# Tuning a nanobody against an ABM domain-containing protein

The target is an ABM domain-containing protein: MTAVQFVLIIHDVADYDAWKAVFDDAASLRRDAGELSYQVLCDDTDPNRVVHFSQWRSLAEARNFFESERLVEIRAHAGVESPAFLYLNQRASGDLRRSPTSLGVGAGRKQCAVEPGG

The starting nanobody, numbered sequentially along its chain, is: EVQLVESGGGLVQAGGSLRLFCAASGFTFSDYAMSWLRQAPGKRREWVALISASGDTVYADSVKDRFTISRDNAKNTVSLQMNSLKPEDTAIYFCARVDWLVGITSGPGDGYWGQGTQVTVSS

Modelled complex:
């Protein structure tokens, strides 16, 4: 069984709309590299603290993309610290909404595996 | 080698117009967003405008509706049309390459930017 795998990246951006325009242009590049889907989230008190949370075919493909020589070179040349990256395996998921046909059925206990990853 | 060369700066009276150009080489130009930054004497460098690889444009509030960024992928150039210039627009203007992963900080994009071109607006 293939694990459901995610990448979480936290960006501090100067301007969200400028970042988003560039992010959207990279969609085909990310899809070809193995990104399946994403959410873009912002801190509720700082709209320029942006979270890119994405599902990937595999973490090996995700690492090859984000740790590629090209991207490592760009970050080193820019003199910018890397964004925070987490490479994640899904351990559980659940839906706590009530079903229209099934009232009161409790969801199982949710757990989040929190291991800081490199 | 990535190279960006700005041109088109000069002296202009308030209310006037200038057009800046940036010639790019050493990378696949059409794959990258491009931006203009400026630095006035004694001030921090600030972001002015961005054009994405697909041609979407974003502007700093201070220049919105007065400046227009454009690109020509056939010539590997970025332009900045500056209209209704004010003395506070006086600065060295830099063309910068942008990558989405590094983000757009208050600095020079992904660290590739040119030597700059001086724009001076007299009152």
């Amino acid at each position: 069984m293939t694990a459901v795998q995610f990448v979480l990246i936290i960006h501090d951006v100067a301007d969200y709309d400028a970042w988003k325009a560039v992010f959207d242009d990279a969609a085909s590049l990310r899809r070809d590299a193995g990104e399946l889907s994403y959410q873009v989230l912002c801190d509720d008190t700082d709209p320029n603290r942006v979270v890119h949370f994405s599902q990937w075919r595999s973490l090996a493909e995700a690492r090859n993309f984000f740790e590629s020589e090209r991207l490592v070179e760009i970050r080193a040349h820019a003199g910018v610290e890397s964004p925070a990256f987490l490479y994640l395996n899904q351990r559980a998921s659940g839906d706590l909404r009530r079903s229209p046909t099934s009232l009161g059925v409790g969801a199982g206990r949710k757990q989040c595996a929190v291991e800081p990853g490199g | 080698e990535v190279q960006l060369v700005e041109s088109g700066g000069g002296l202009v009276q308030a209310g006037g117009s200038l057009r800046l150009f940036c010639a790019a080489s050493g990378f696949t130009f059409s794959d990258y967003a491009m931006s203009w930054l400026r630095q006035a004497p004694g001030k921090r460098r600030e972001w002015v405008a961005l054009i994405s690889a697909s041609g979407d444009t974003v502007y700093a509030d201070s220049v919105k509706d007065r400046f227009t960024i454009s690109r020509d992928n056939a010539k590997n150039t970025v332009s900045l049309q500056m209209n209704s210039l004010k003395p506070e627009d006086t600065a060295i203007y830099f063309c910068a390459r942008v990558d989405w992963l590094v983000g757009i900080t208050s600095g020079p994009g992904d660290g590739y930017w040119g030597q700059g071109t001086q724009v001076t607006v007299s009152s």

All structures and binding changes here are computed predictions, not measurements.

## The CDR3 and CDR2 contacts

The first variant is W100I+Y112D. In the binder's CDR3, Trp100 lies among target Val22, Phe23, Ala26, Arg30, Phe65 and Phe66, while Tyr112 rests on target His77. Predicted binding trails that of the parent sequence, the best design so far, which is replaced only when a variant improves on it. Ile100 reaches only target Val22 and Ala26, and Asp112 has no lasting partner, so either lost ring could be responsible.

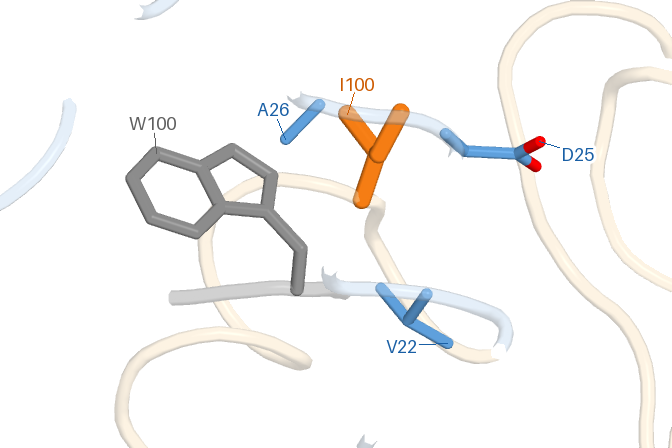
W100I near target Val22 and Ala26, with the superimposed old side chain gray, the new one orange and target residues blue. The close-ups each come from a single predicted structure, whose polar contacts are dashed; the text goes by what most predictions agree on, which may be fewer bonds.

S52F replaces a CDR2 serine that touches target Ala21 and hydrogen-bonds to target Asp25. Predicted binding goes down. The variant cannot be placed reliably, but phenylalanine lacks the hydroxyl and may be too large.

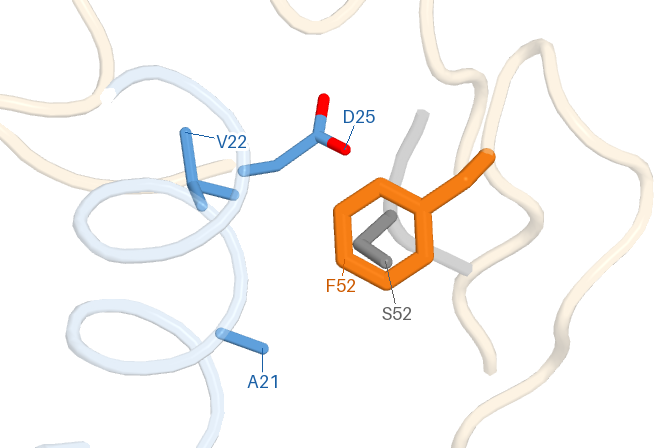
S52F with target Ala21, Val22 and Asp25.

In L50Y+I104V, both original residues touch target Ala18; Leu50 also meets target Val22, and Ile104 pairs its backbone with that of target Ala14. The result is modelled as a far looser binder than the parent sequence. Its pose is uncertain, so contacts cannot explain the loss.

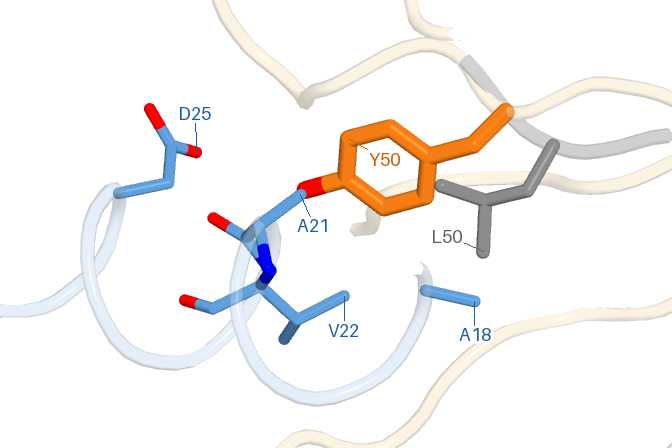
L50Y with target Ala18, Ala21, Val22 and Asp25.

S52Y+T105A changes the serine bonded to target Asp25 and a threonine that grazes target Asp12 and Ala14. Predicted affinity falls sharply. No dependable pose emerges, though crowding at binder position 52 would agree with S52F.

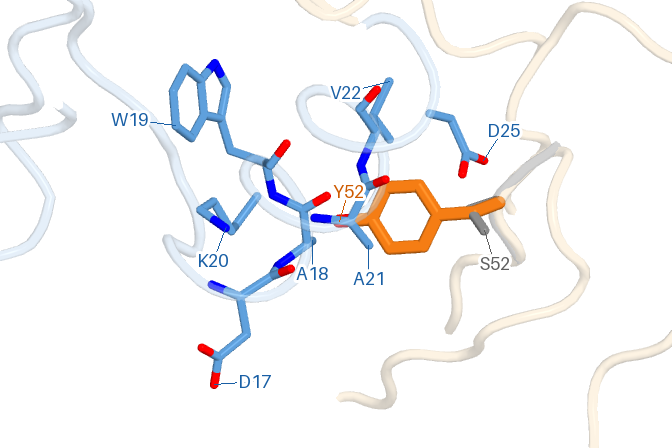
S52Y laid onto the earlier pose, near target Ala21, Val22 and Asp25.

Binder Ser54 hydrogen-bonds to target Asp25 through both backbone and side chain. S54H is predicted to weaken binding. His54 still touches and bonds to that aspartate, but the backbone bond is gone, suggesting that serine better suits the local geometry.

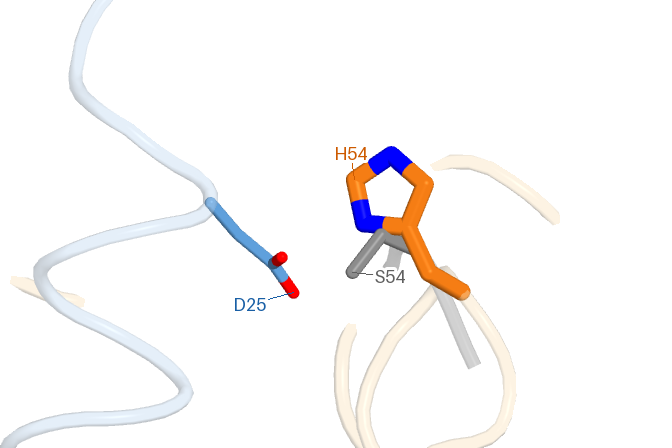
S54H beside target Asp25.

G103A+D110G alters CDR3 residues that only brush target Trp19 and His77, respectively. The nanobody is expected to end up binding worse. Its placement is too uncertain to show why, although adding or removing glycine can change a loop's shape.

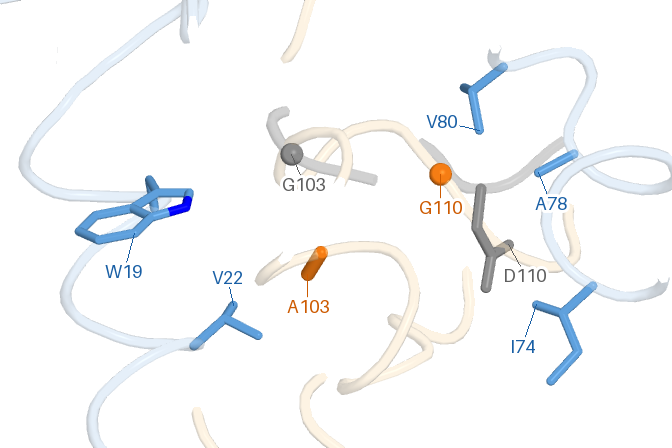
G103A+D110G with target Trp19, Val22, Ile74, Ala78 and Val80.

S54D puts a carboxylate in place of a hydroxyl bonded to target Asp25. Computed binding falls short of the parent sequence's. Asp54 sits near that like charge, and repulsion may explain why binder Ala53 loses its hydrogen bond and binder Val58 its packing.

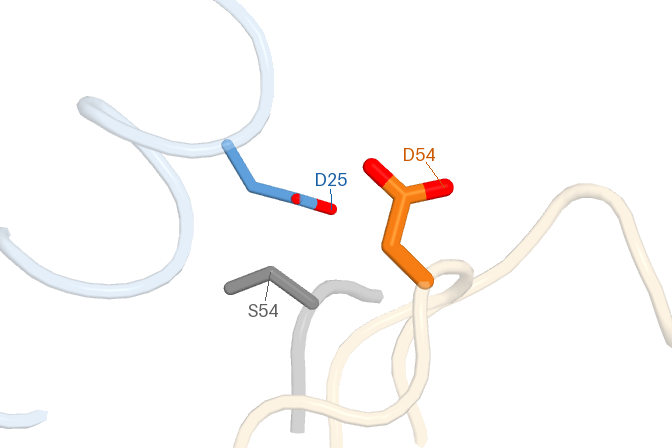
S54D beside target Asp25.

I104F+Y112T replaces the isoleucine beside target Ala14 and Ala18 and the tyrosine on target His77. Predicted binding stays about level, and the parent sequence is kept. Phe104 spreads over target Val13, Ala18, Trp19 and Val22 but gives up the backbone bond, while Thr112 makes no stable contact. Gains and losses may cancel.

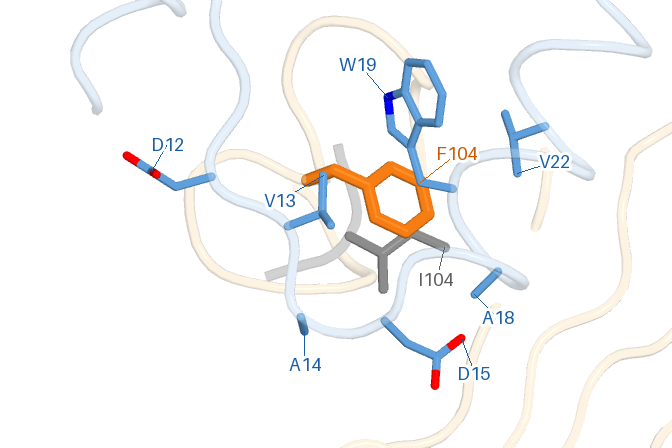
I104F with target Val13, Ala14, Ala18, Trp19 and Val22.

S52H+W100V changes both the serine at target Asp25 and the tryptophan reaching target Phe65 and Phe66. The resulting nanobody is predicted to bind far more loosely. It has no trustworthy pose, though the result echoes earlier variants at both positions.

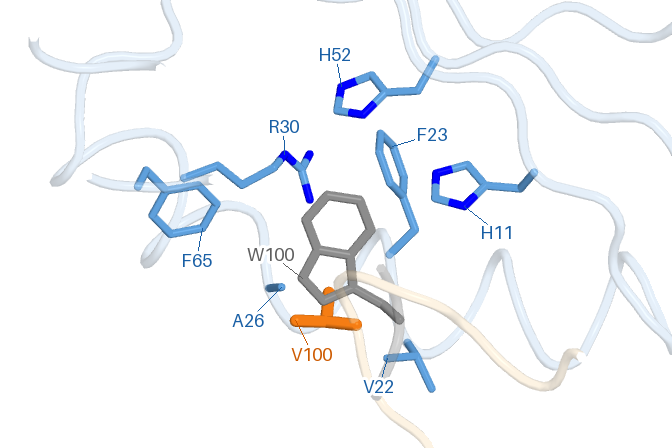
W100V with target Val22, Phe23, Ala26, Arg30 and Phe65.

## The acidic edge and the helical face

In S106R+P108G, the original Ser106 skims target Ala14, and Pro108 has no regular partner. Predicted affinity goes up, and both substitutions enter the parent sequence. Arg106 forms a salt bridge with target Asp46 and a hydrogen bond to the backbone of target Val13. These plausibly help, although Gly108, still without steady contact, could contribute flexibility.

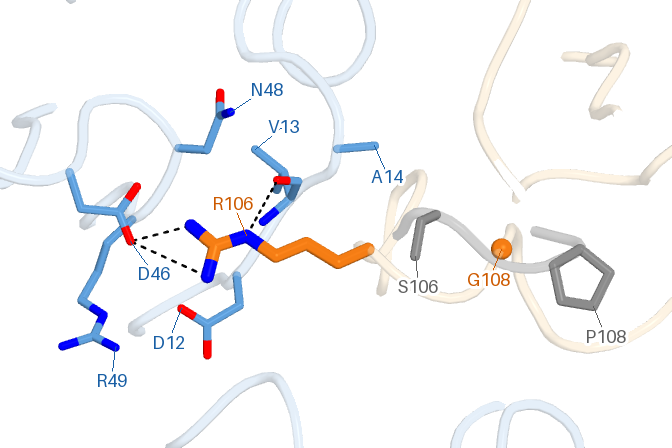
S106R+P108G with target Asp12, Val13, Ala14 and Asp46.

Next is A53I+W100Y. The backbone of binder Ala53 bonds to target Asp25, and Trp100 now lies against target Ala26, Leu29, Arg30, Phe65 and Phe66. The pair improves predicted binding and is carried forward. Ile53 keeps the bond and adds packing against the aspartate, while Tyr100 meets target Ala26, Leu29, Phe65 and Arg70. An aromatic ring may fill this largely hydrophobic site better than isoleucine or valine, but neither substitution is tested alone.

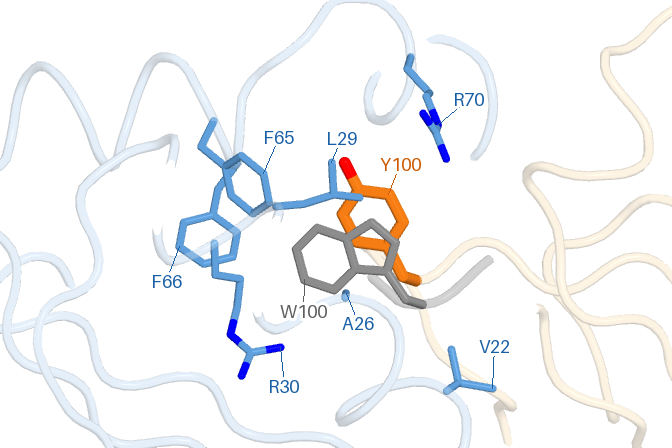
W100Y with target Ala26, Leu29, Phe65 and Arg70.

A33Y+S54K changes a CDR1 alanine just touching target Val22 and the Ser54 bonded to target Asp25. The modelled nanobody ends up binding worse. Tyr33 contacts both target residues and bonds to the aspartate, but Lys54 disengages, and binder Ser52 and Ile53 lose their hydrogen bonds. The disrupted CDR2 network probably outweighs the gain.

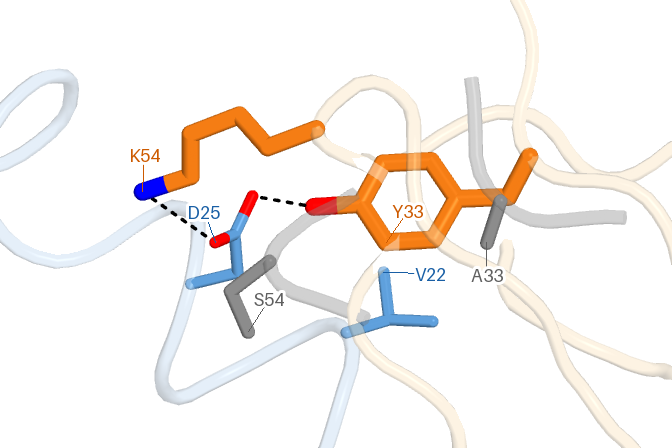
A33Y+S54K with target Val22 and Asp25.

S52Y+I104M removes a hydroxyl bonded to target Asp25 and an isoleucine lying against target Ala18 and Trp19. Predicted binding lags far behind that of the parent sequence. The pose is unresolved, but bulk at binder position 52 is again a suspect.

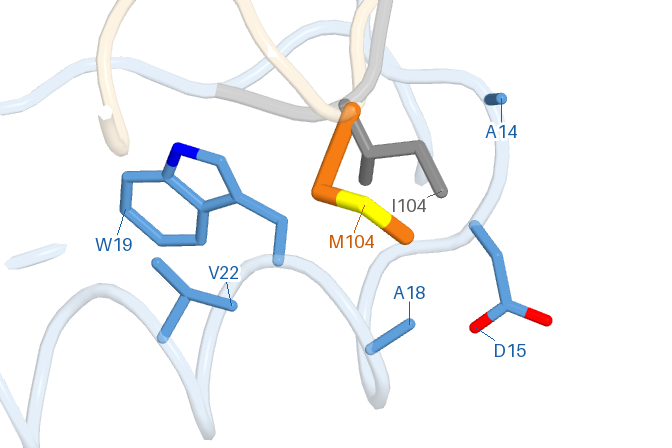
I104M with target Ala14, Ala18 and Trp19.

S52I+V98M replaces the same serine and a valine resting on target Val22. Computed binding drops steeply. No reliable contacts can be read, yet the result suggests that the difficulty at position 52 extends beyond rings.

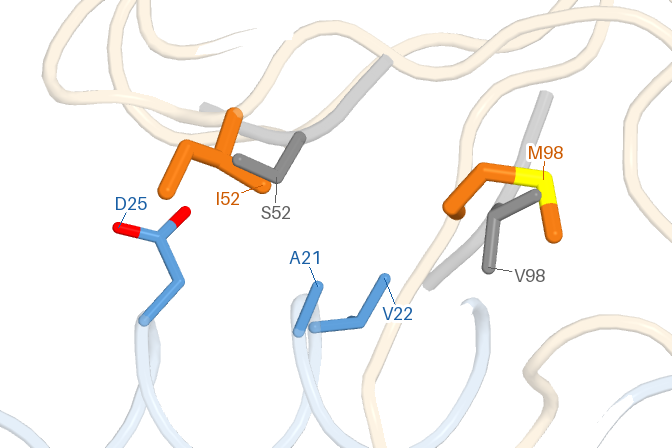
S52I+V98M with target Ala21, Val22 and Asp25.

D99W replaces an aspartate that forms a salt bridge with target Arg70 and touches target Ile74. The variant is predicted to be a looser binder than the parent sequence. Trp99 meets target Leu29 and Leu71, but this hydrophobic contact apparently cannot repay the lost charge pair.

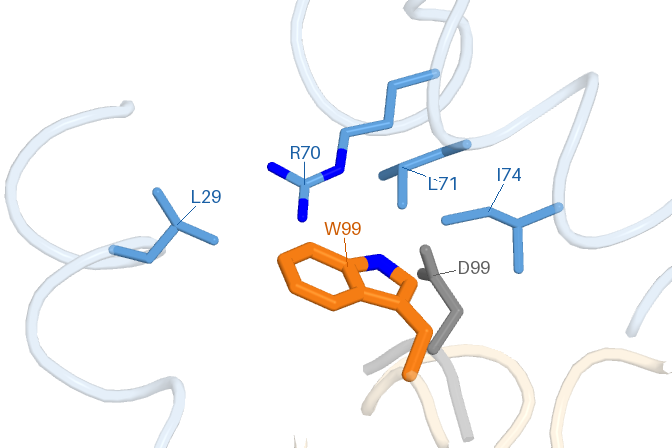
D99W with target Leu29, Arg70, Leu71 and Ile74.

V102A+R106S shortens the valine on target Ile74 and the arginine that now bridges target Asp12 and Asp46. Predicted affinity goes down sharply. Both new residues make only glancing contact, the pose shifts, and binder Ile104 loses its backbone bond. The lost salt bridges are a likely cause, though the smaller Ala102 may share the blame.

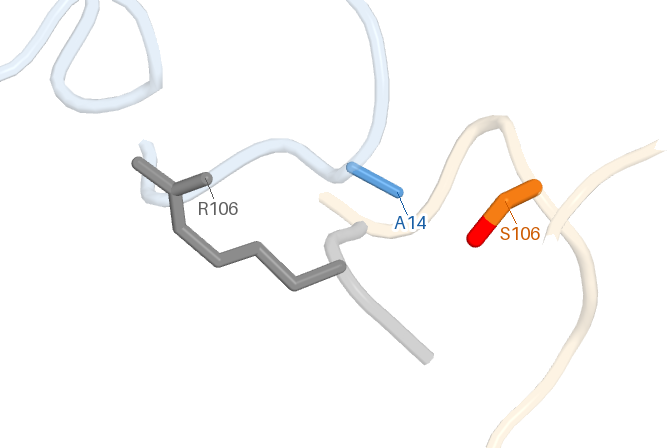
R106S near target Ala14, with the old binder laid onto the new pose.

## The flanks of CDR2

L50Y+V102M enlarges the leucine on target Ala18 and Val22 and the valine on target Ile74. The nanobody is expected to bind far worse. Met102 touches target Arg75, and Tyr50 bonds to target Asp25, while binder Ile53 and Ser54 lose their backbone bonds to it. Both variants containing L50Y fare badly, suggesting that the ring displaces CDR2, though neither isolates it.

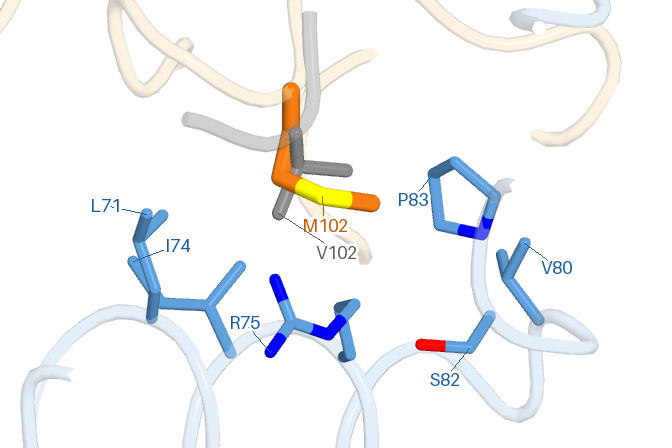
V102M with target Leu71, Ile74, Arg75 and Pro83.

D56R reverses the charge of a binder aspartate lying close to target Asp25. Predicted binding surpasses that of the parent sequence, and the substitution is kept. Arg56 rests against target Ala21 and forms a salt bridge with target Asp24, apparently exchanging repulsion for attraction.

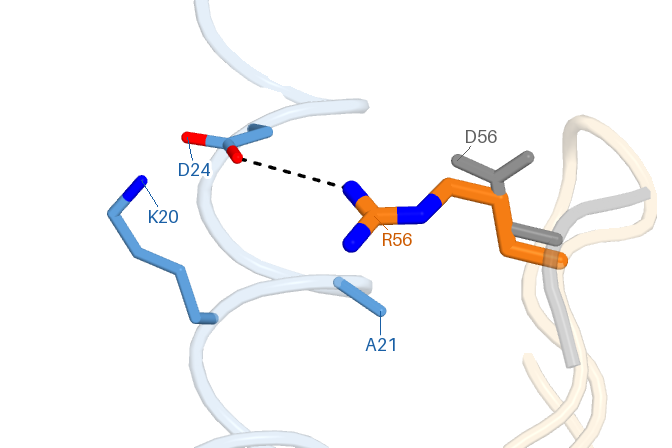
D56R with target Lys20, Ala21 and Asp24.

## The whole interface

The best design carries A53I+D56R+W100Y+S106R+P108G. Its interface is modelled with confidence, and it is predicted to bind far better than the starting nanobody.

Its sequence is: EVQLVESGGGLVQAGGSLRLFCAASGFTFSDYAMSWLRQAPGKRREWVALISISGRTVYADSVKDRFTISRDNAKNTVSLQMNSLKPEDTAIYFCARVDYLVGITRGGGDGYWGQGTQVTVSS

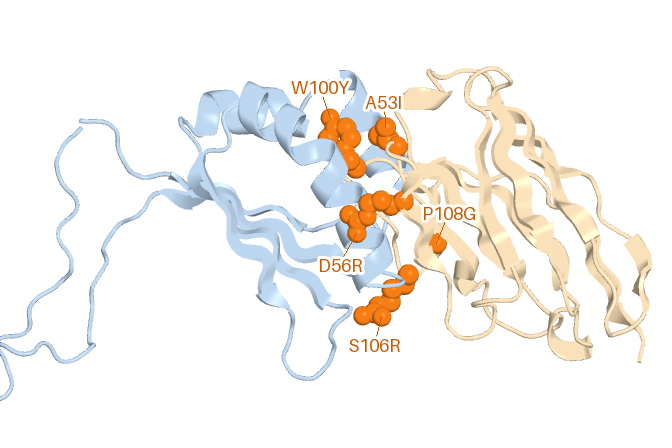
The final complex, with the target pale blue, the binder pale orange and side chains that differ from the start as orange spheres.

The predictions favor a binder that surrounds target Asp25 with hydrogen bonds from small serines at 52 and 54 and the backbone at 53. They also favor arginine at binder positions 56 and 106, the first facing target Asp24 and the second target Asp12 and Asp46. Against the target's helices, the preferred binder has an aromatic ring at 100, aliphatic side chains at 50, 98, 101 and 102, and Asp99 paired with target Arg70. Binder Ile104 adds hydrophobic contact and a backbone bond to target Ala14.

Single substitutions give the clearest guidance on what to avoid in the binder: a bulky ring at 52, histidine or aspartate at 54, and trading the charge at 99 for bulk. Paired substitutions argue more tentatively against tyrosine at 50, smaller branched residues at 100, and shortening the side chains at 102 and 106.